The target was a PTS EIIA type-4 domain-containing protein from Bacillota, possibly a single domain of it. Its site was mostly helical, with adjoining loops, and mixed hydrophobic side chains with acidic ones.

Target sequence: MIGLIVTGHANFGSGMTSSVNLIAGEQEAYRYVDFLPTYGTEELTEEIAKAMDELKDCEGIIIFTDLMGGSPFNVAASLGHGKENVRIVAGTNLPMLVEIVMSRKFMDDLDGLVESVLETGKEQVTKYEFKQVVQEESEDGI

The starting design was a helical minibinder of 91 residues: SDAALARRVRAVNARLSRPERRRLDRILIRAVRLWRRLRVLAVGGPGLSDEEKERLREKADRVVAARTDYFESPEPSIDALEAALEELEAQ

A model of the two together, with the target as the first chain:
């Protein structure tokens, strides 16, 4: 199984996790780390490293971060440097996390998993398109 | 259990050629994306009754079951899995 770490500014980690739990249920091999306003880089590094150690029996680890170039992203990249089984993702949104918690259970291609969630993350960023209202009631739902 | 399923998944995948694994992975991703859409709608889809939301949850469960049935089959068939997914997509 591929382990997951979700980390970002303030309550990004815990907040995203609460939504994942609602949609997909509670997940094994899944950790989050909040970069709280009171944290320095040292505390953040310790917490992410602890999460990685707790997942050391996983076949790989994907670390999801909120902002490219932010401290969670930079710390994750530093901790993952030189590790063939670690990947770091930035710009994380909820559709990406909902996909990965399921796809990781049957896919062992770490790069394939990452590319698939990046595609989903980009595709799900969209806007509502207003349409003319049909005068008849719809008989079917989804 | 998740551990028993994980062992079975590894055993089934080890028997596949690289082209077959790539095909299986595409079908599994398609299934996960259908499942995600159904779960999101079931949580808060606009204008849906509680009964309609329950039907969506049940359909999402059937998508998961199709995957589990594939991996736990004594003779896993990618064609059979794809056909099951296509049937669910058509509903």
């Amino acid at each position: 199984m591929i382990g997951l770490i979700v980390t970002g500014h303030a309550n990004f980690g815990s907040g995203m996790t609460s939504s994942v739990n609602l949609i997909a249920g509670e997940q094994e091999a899944y950790r989050y780390v909040d970069f709280l306003p009171t944290y320095g880089t040292e505390e953040l590094t310790e917490e992410i490293a602890k999460a990685m150690d707790e997942l050391k029996d996983c076949e790989g680890i994907i670390i999801f971060t909120d902002l490219m170039g932010g401290s969670p992203f930079n710390v994750a990249a530093s901790l993952g440097h030189g590790k063939e089984n670690v990947r770091i993702v930035a710009g994380t949104n909820l559709p990406m996390l909902v996909e990965i918690v399921m796809s990781r259970k049957f896919m062992d291609d770490l790069d394939g998993l990452v590319e698939s969630v990046l595609e989903t993350g980009k595709e799900q960023v969209t806007k509502y398109e207003f349409k003319q209202v049909v005068q008849e009631e719809s008989e079917d739902g989804i | 259990s998740d551990a028993a399923l994980a062992r079975r998944v590894r055993a089934v995948n080890a028997r596949l050629s690289r082209p077959e694994r790539r095909r299986l992975d595409r079908i599994l991703i398609r299934a996960v994306r259908l499942w995600r859409r159904l779960r999101v709608l079931a949580v808060g889809g606009p204008g849906l009754s509680d009964e309609e939301k329950e039907r969506l949850r049940e359909k999402a469960d059937r998508v998961v079951a199709a995957r589990t049935d594939y991996f736990e089959s004594p003779e896993p068939s990618i064609d059979a899995l794809e056909a099951a997914l296509e049937e669910l997509e058509a509903q």

All structures and binding outcomes described here were computed, not measured. Each candidate was made by substitution in the baseline, meaning the best binder so far, and compared with it.

The first candidate had lysine in place of Arg67, a helix 3 residue that lay against target Phe106. This left the binder's predicted hold tighter, and the candidate became the baseline. Lys67 kept that contact, while binder Asp2 reached target Met1 and binder Arg10 formed a salt bridge with target Glu59. The benefit may therefore have come from a shift in how helix 1 sat.

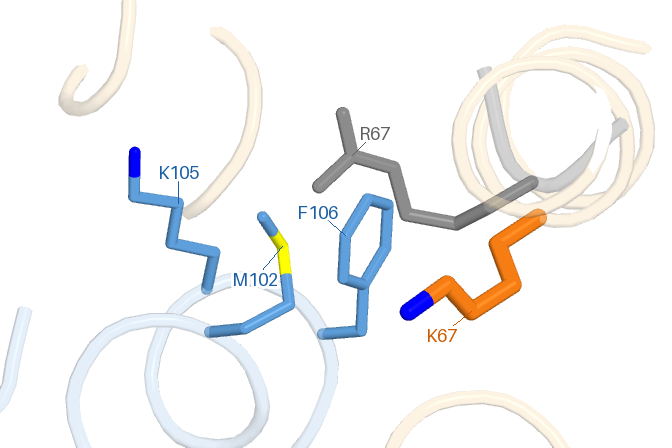
Lysine (orange) in place of Arg67 (gray), with target Met102, Lys105 and Phe106 (blue). These views use one predicted model apiece and draw its polar contacts as dashes; a bond that most other predictions lack is treated as absent in the text.

Next came alanine in place of Ile29, which touched target Met107 and Ser116 from helix 2, and methionine in place of Phe71, which met target Phe106 from helix 3. Predicted association was strongly disfavored relative to the baseline. Ala29 only grazed target Ser116, and Met71 scarcely reached target Phe106. Thinning two hydrophobic contacts at once was the likely cost, though their shares could not be separated.

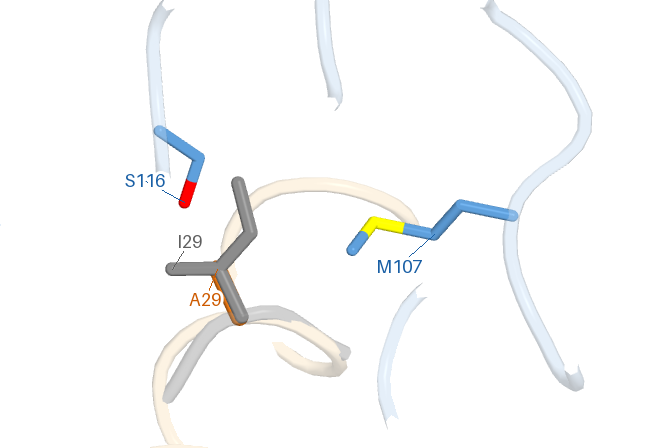
Alanine in place of Ile29, with target Met107 and Ser116.

Tyrosine in place of Leu5 altered a helix 1 residue that rested on target Phe106. The prediction flagged this candidate as probably looser than the baseline. Tyr5 found no lasting partner, and the helix lost its contacts with target Met1 and Glu59, suggesting that the larger ring fitted poorly.

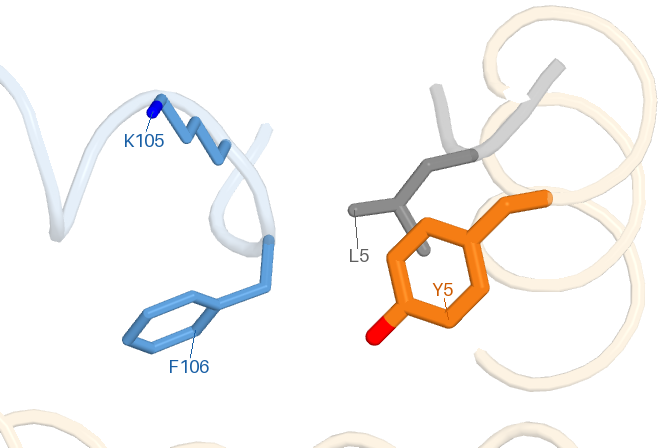
Tyrosine in place of Leu5, with target Lys105 and Phe106.

Another candidate combined phenylalanine in place of Val9, in helix 1, with tyrosine in place of Leu28, in helix 2. Both old residues touched target Phe106, and the leucine also met target Met107. As a result of the pair, predicted affinity was lost. Tyr28 kept both partners, but Phe9 lay against target Asp108, which lost its hydrogen bond to binder Asn13. Extra bulk may have displaced helix 1.

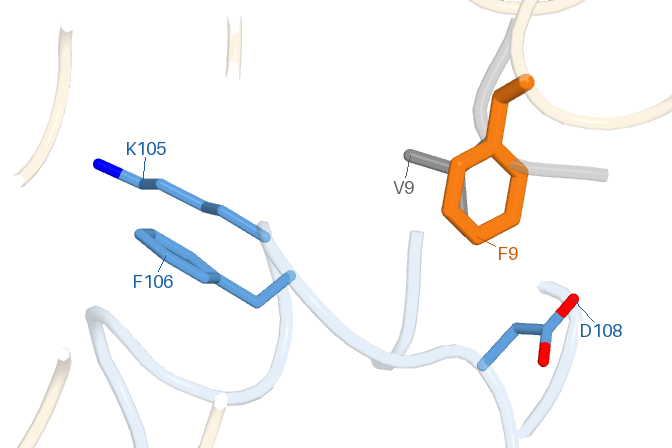
Phenylalanine in place of Val9, with target Lys105, Phe106 and Asp108.

Phenylalanine in place of Val9, that neighbor of target Phe106, was then tried alone. In its presence, modelled binding appeared diminished. The ring did reach target Phe106, but binder Asn13 again lost its hydrogen bond, and binder Leu28 parted from target Met107. This substitution was thus harmful by itself, plausibly through crowding.

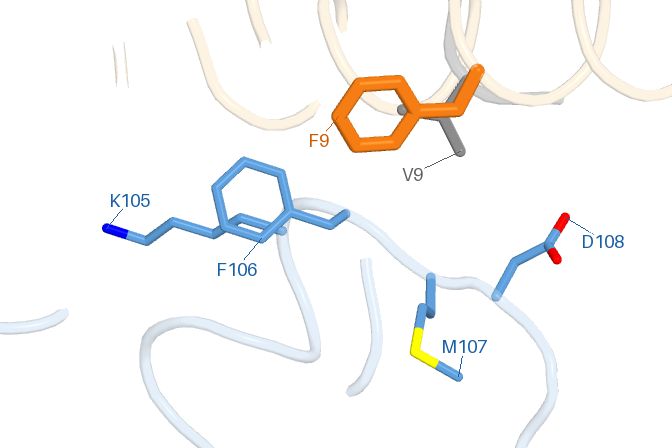
Phenylalanine in place of Val9, with target Lys105, Phe106, Met107 and Asp108.

In helix 2, threonine in place of Val32 came with tyrosine in place of Trp35. The valine had touched target Glu99, Met102 and Ser103, and the tryptophan target Ala24, Val98 and Met102. The pair yielded a binder predicted to grip about as firmly as the baseline, which was retained. Threonine, shaped much like valine, kept the same partners, while tyrosine kept only target Met102. The tryptophan's full reach seemed dispensable in this combination.

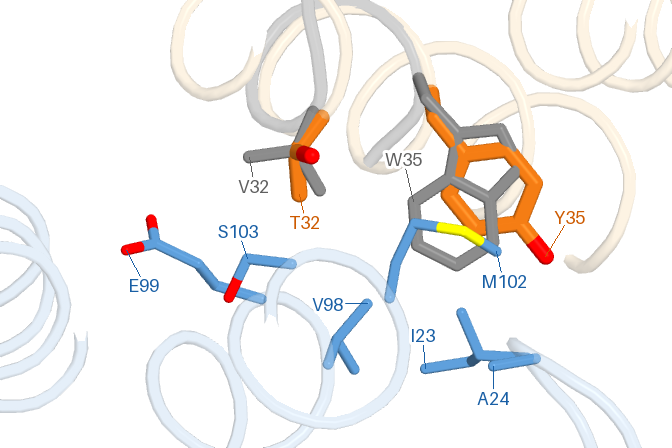
Threonine in place of Val32 and tyrosine in place of Trp35, with target Ala24, Val98, Glu99, Met102 and Ser103.

Methionine in place of Val9 and tyrosine in place of Lys67 changed two residues bordering target Phe106. They left the predicted hold looser than the baseline's. Both new side chains still met that ring, but the binder lost the same surrounding contacts as with phenylalanine alone at position 9. The resemblance pointed to excess size there, although the tyrosine may have contributed.

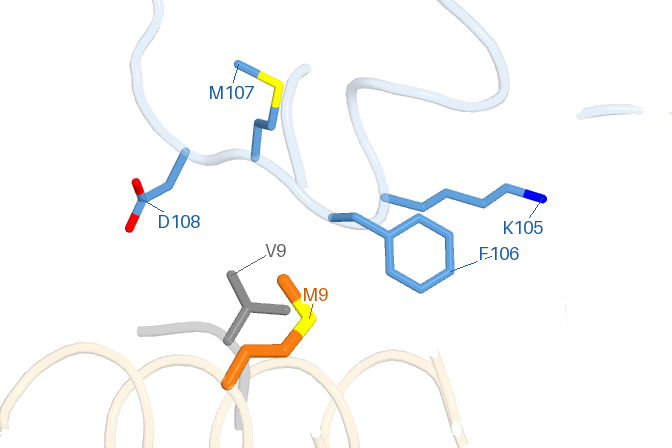
Methionine in place of Val9, with target Phe106, Met107 and Asp108.

Proline in place of Asp2 was paired with isoleucine in place of Leu5. The aspartate had touched target Met1, near the like charge of target Glu28, and the leucine had met target Phe106. Computed association was disfavored relative to the baseline. Pro2 merely brushed target Glu28, Ile5 had no stable contact, and binder Val64 left target Phe106. Lost packing probably outweighed any relief from repulsion.

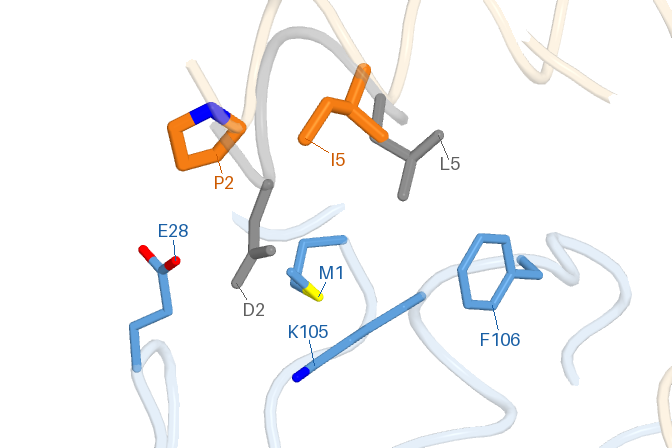
Proline in place of Asp2 and isoleucine in place of Leu5, with target Met1, Glu28, Lys105 and Phe106.

The next candidate carried glutamine in place of Arg21, which formed a salt bridge from helix 2 to target Asp108, and histidine in place of Phe71, a partner of target Phe106. It was flagged in prediction as probably far looser than the baseline. Gln21 made no persistent contact, and the smaller, more polar His71 hardly met target Phe106. The missing charge pair, the weaker ring contact or both could have been responsible.

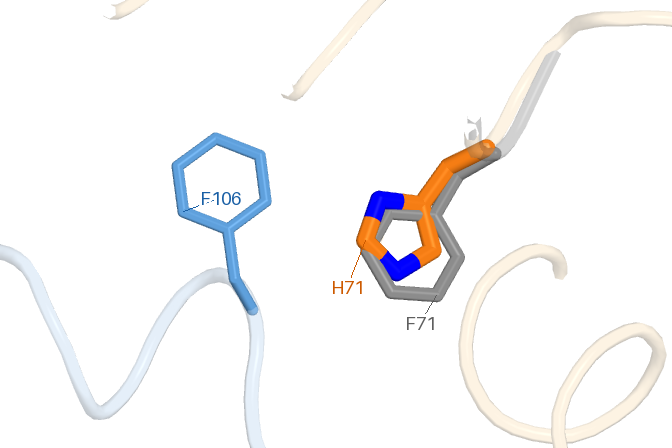
Histidine in place of Phe71, with target Phe106.

Lysine was then put in place of both Arg10 and Arg36. The former had paired with target Glu59; the latter, in helix 2, had paired with target Glu99 and touched target Pro95, Val98 and Gln124. As a result, predicted affinity was neither clearly gained nor lost, and the baseline stood. Lys10 preserved its salt bridge, whereas Lys36 touched only target Val98, suggesting that the arginine's other contacts added little.

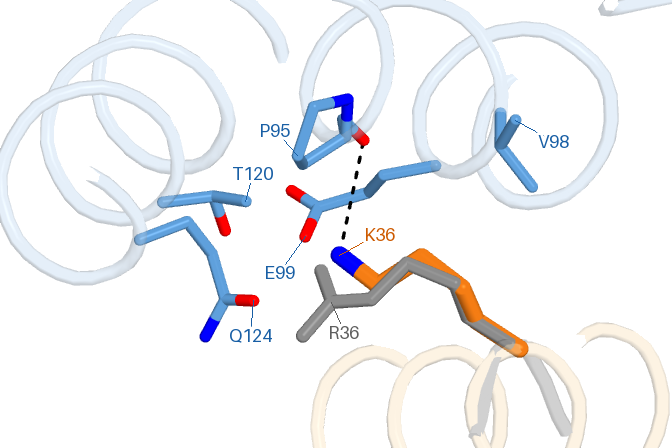
Lysine in place of Arg36, with target Pro95, Val98, Glu99 and Gln124.

Valine in place of Asp25 changed a helix 2 residue that leaned on target Met107, close to the like-charged target Asp109. With valine present, predicted binding appeared diminished. Val25 only skimmed the methionine, while binder Ile29 lost target Ser116 and binder Val64 lost target Phe106. Removing a repulsive charge was not enough, perhaps because valine, branched next to the backbone, sat awkwardly in this helix.

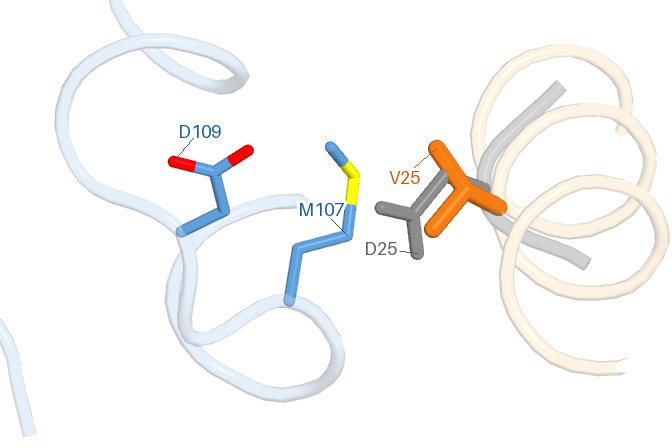
Valine in place of Asp25, with target Met107 and Asp109.

Isoleucine in place of Arg10, the partner of target Glu59, accompanied lysine in place of Asp25, beside target Met107 and Asp109. This yielded a binder expected to grip about as firmly as the baseline, and it was not carried forward. Lys25 kept the methionine contact and formed a salt bridge with target Asp109, while Ile10 only grazed target Glu59 and Asp108. One charge pair may have made up for the other.

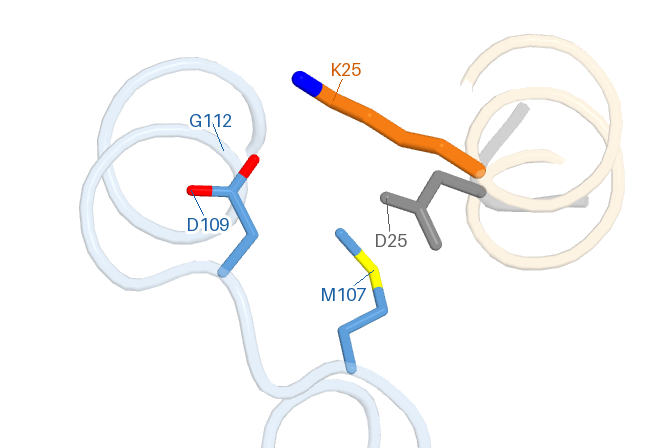
Lysine in place of Asp25, with target Met107, Asp109 and Gly112.

Lysine in place of Arg21, which paired with target Asp108, was combined with alanine in place of Asp25, which touched target Met107. The modelled hold stayed about as it was, so the baseline remained. Lys21 had no regular partner, and Ala25 scarcely reached the methionine. Either the salt bridge was not essential, or removing the repulsion from target Asp109 offset its loss.

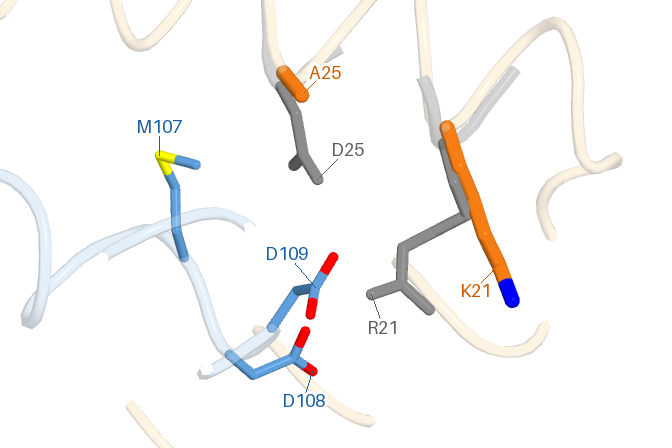
Alanine in place of Asp25 and lysine in place of Arg21, with target Met107, Asp108 and Asp109.

Leucine in place of Ile29 came with isoleucine in place of Arg36. Ile29 had met target Met107 and Ser116, and Arg36 target Pro95, Val98, Glu99 and Gln124. For this binder, predicted association was disfavored relative to the baseline. Leu29 touched target Met107, Ile36 touched target Val98, and both lay against target Glu99, which lost its salt bridges to binder positions 33 and 36. Surrounding an unpaired carboxylate with hydrocarbon was a plausible penalty.

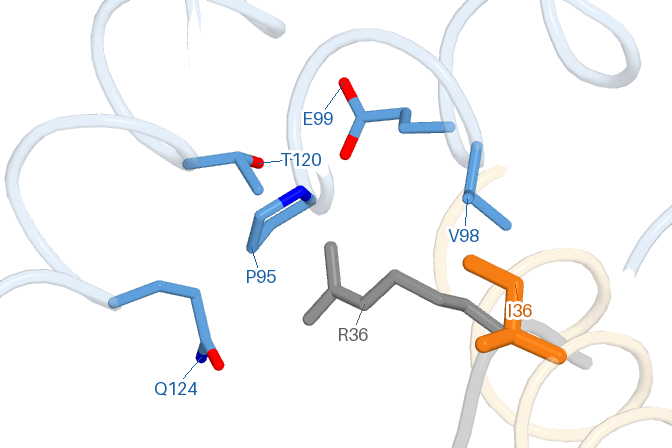
Isoleucine in place of Arg36, with target Pro95, Val98, Glu99 and Gln124.

Serine in place of Asp2, near target Met1 and Glu28, was tried with tyrosine in place of Arg21, the partner of target Asp108. The computation flagged the pair as probably much looser than the baseline. Ser2 hydrogen-bonded to target Glu28 and Tyr21 to target Asp108, while binder Arg36 lost target Gln124. Trading away a salt bridge may have hurt, but the contacts did not explain so large a drop.

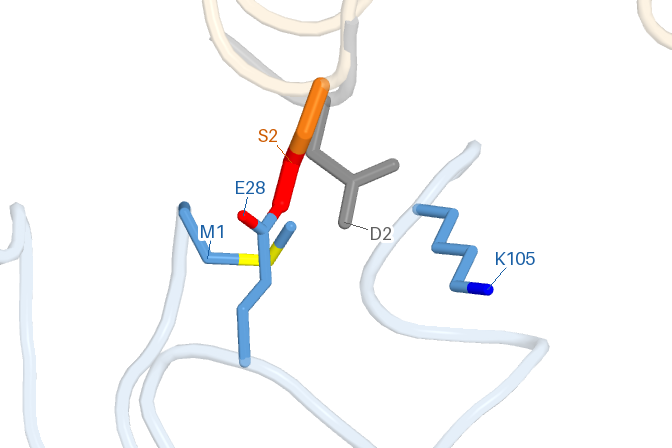
Serine in place of Asp2, with target Met1, Glu28 and Lys105.

Another candidate had lysine in place of Arg15, a helix 1 residue without a consistent target contact, and glutamate in place of Lys67, which rested on target Phe106. As a result, predicted affinity was gained, and both substitutions entered the baseline. Lys15 remained unengaged and Glu67 still met the ring, so the contacts offered no explanation.

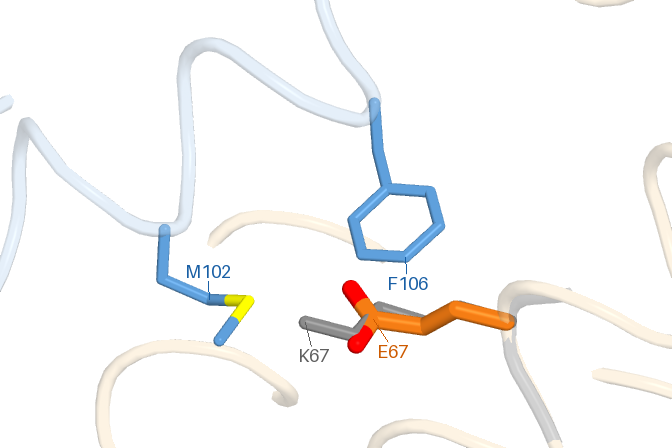
Glutamate in place of Lys67, with target Met102 and Phe106.

Asparagine in place of Asp25, beside target Met107 and Asp109, was joined by proline in place of Glu67, against target Phe106. In their presence, predicted binding appeared enhanced, and both were kept. Asn25 held the methionine contact without the charge repulsion, and Pro67 stayed on the ring. Binder Val9 also gained packing against target Asp108, and binder Arg39 against target Ile23. Neutralizing position 25 while preserving its shape may have helped, as may proline's compact nonpolar ring, but neither was tested alone.

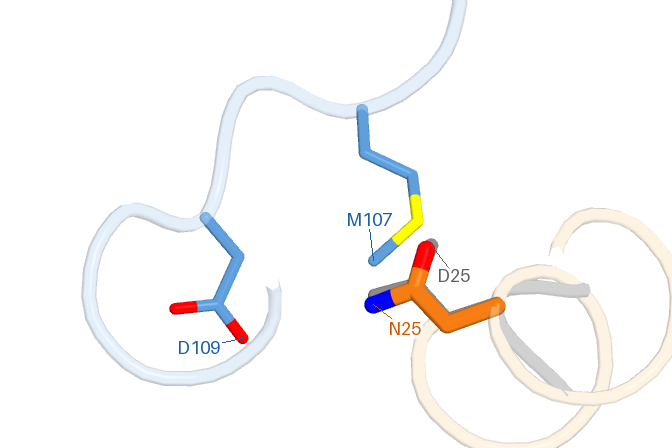
Asparagine in place of Asp25, with target Met107 and Asp109.

That candidate was the best overall, with a confidently modelled interface and predicted binding far better than the starting design's. It carried lysine in place of Arg15, asparagine in place of Asp25 and proline in place of Arg67.

Final sequence: SDAALARRVRAVNAKLSRPERRRLNRILIRAVRLWRRLRVLAVGGPGLSDEEKERLREKADRVVAAPTDYFESPEPSIDALEAALEELEAQ

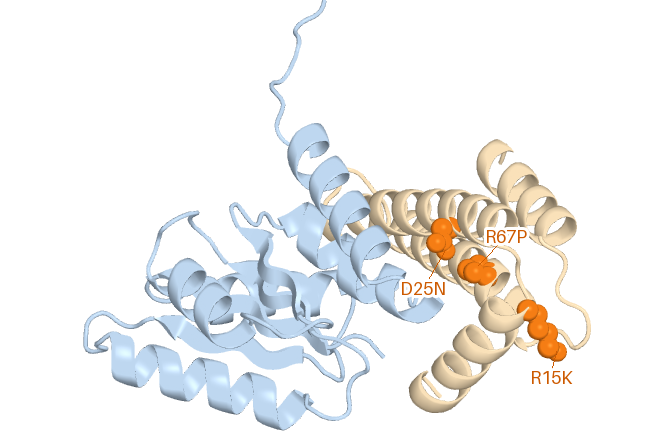
The final complex, with the target pale blue, the binder pale orange and the side chains that differed from the start as orange spheres.

Taken together, the predictions favored a binder that enclosed target Phe106 with nonpolar side chains, here binder Leu5, Val9, Leu28, Val64, Pro67 and Phe71. Position 67 kept that contact with very different residues, whereas positions 5 and 9 seemed to need a close fit. Along helix 2, the favored design set Leu28 and Ile29 against target Met107, with a small branched residue at 32 and an aromatic one at 35 against target Met102.

Around that core, the predictions favored positive side chains facing the target's acids: binder Arg10 at target Glu59, binder Arg21 at target Asp108, and binder Arg33, never varied, at target Glu99 and Glu119. Arginine or lysine served at binder position 36, and the best design had neutral, polar asparagine at 25. The predictions argued against phenylalanine at binder position 9, tyrosine at 5 and valine at 25. On the less direct evidence of paired substitutions, they also disfavored replacing Phe71 or Ile29 and removing the positive charge at 21 or 36.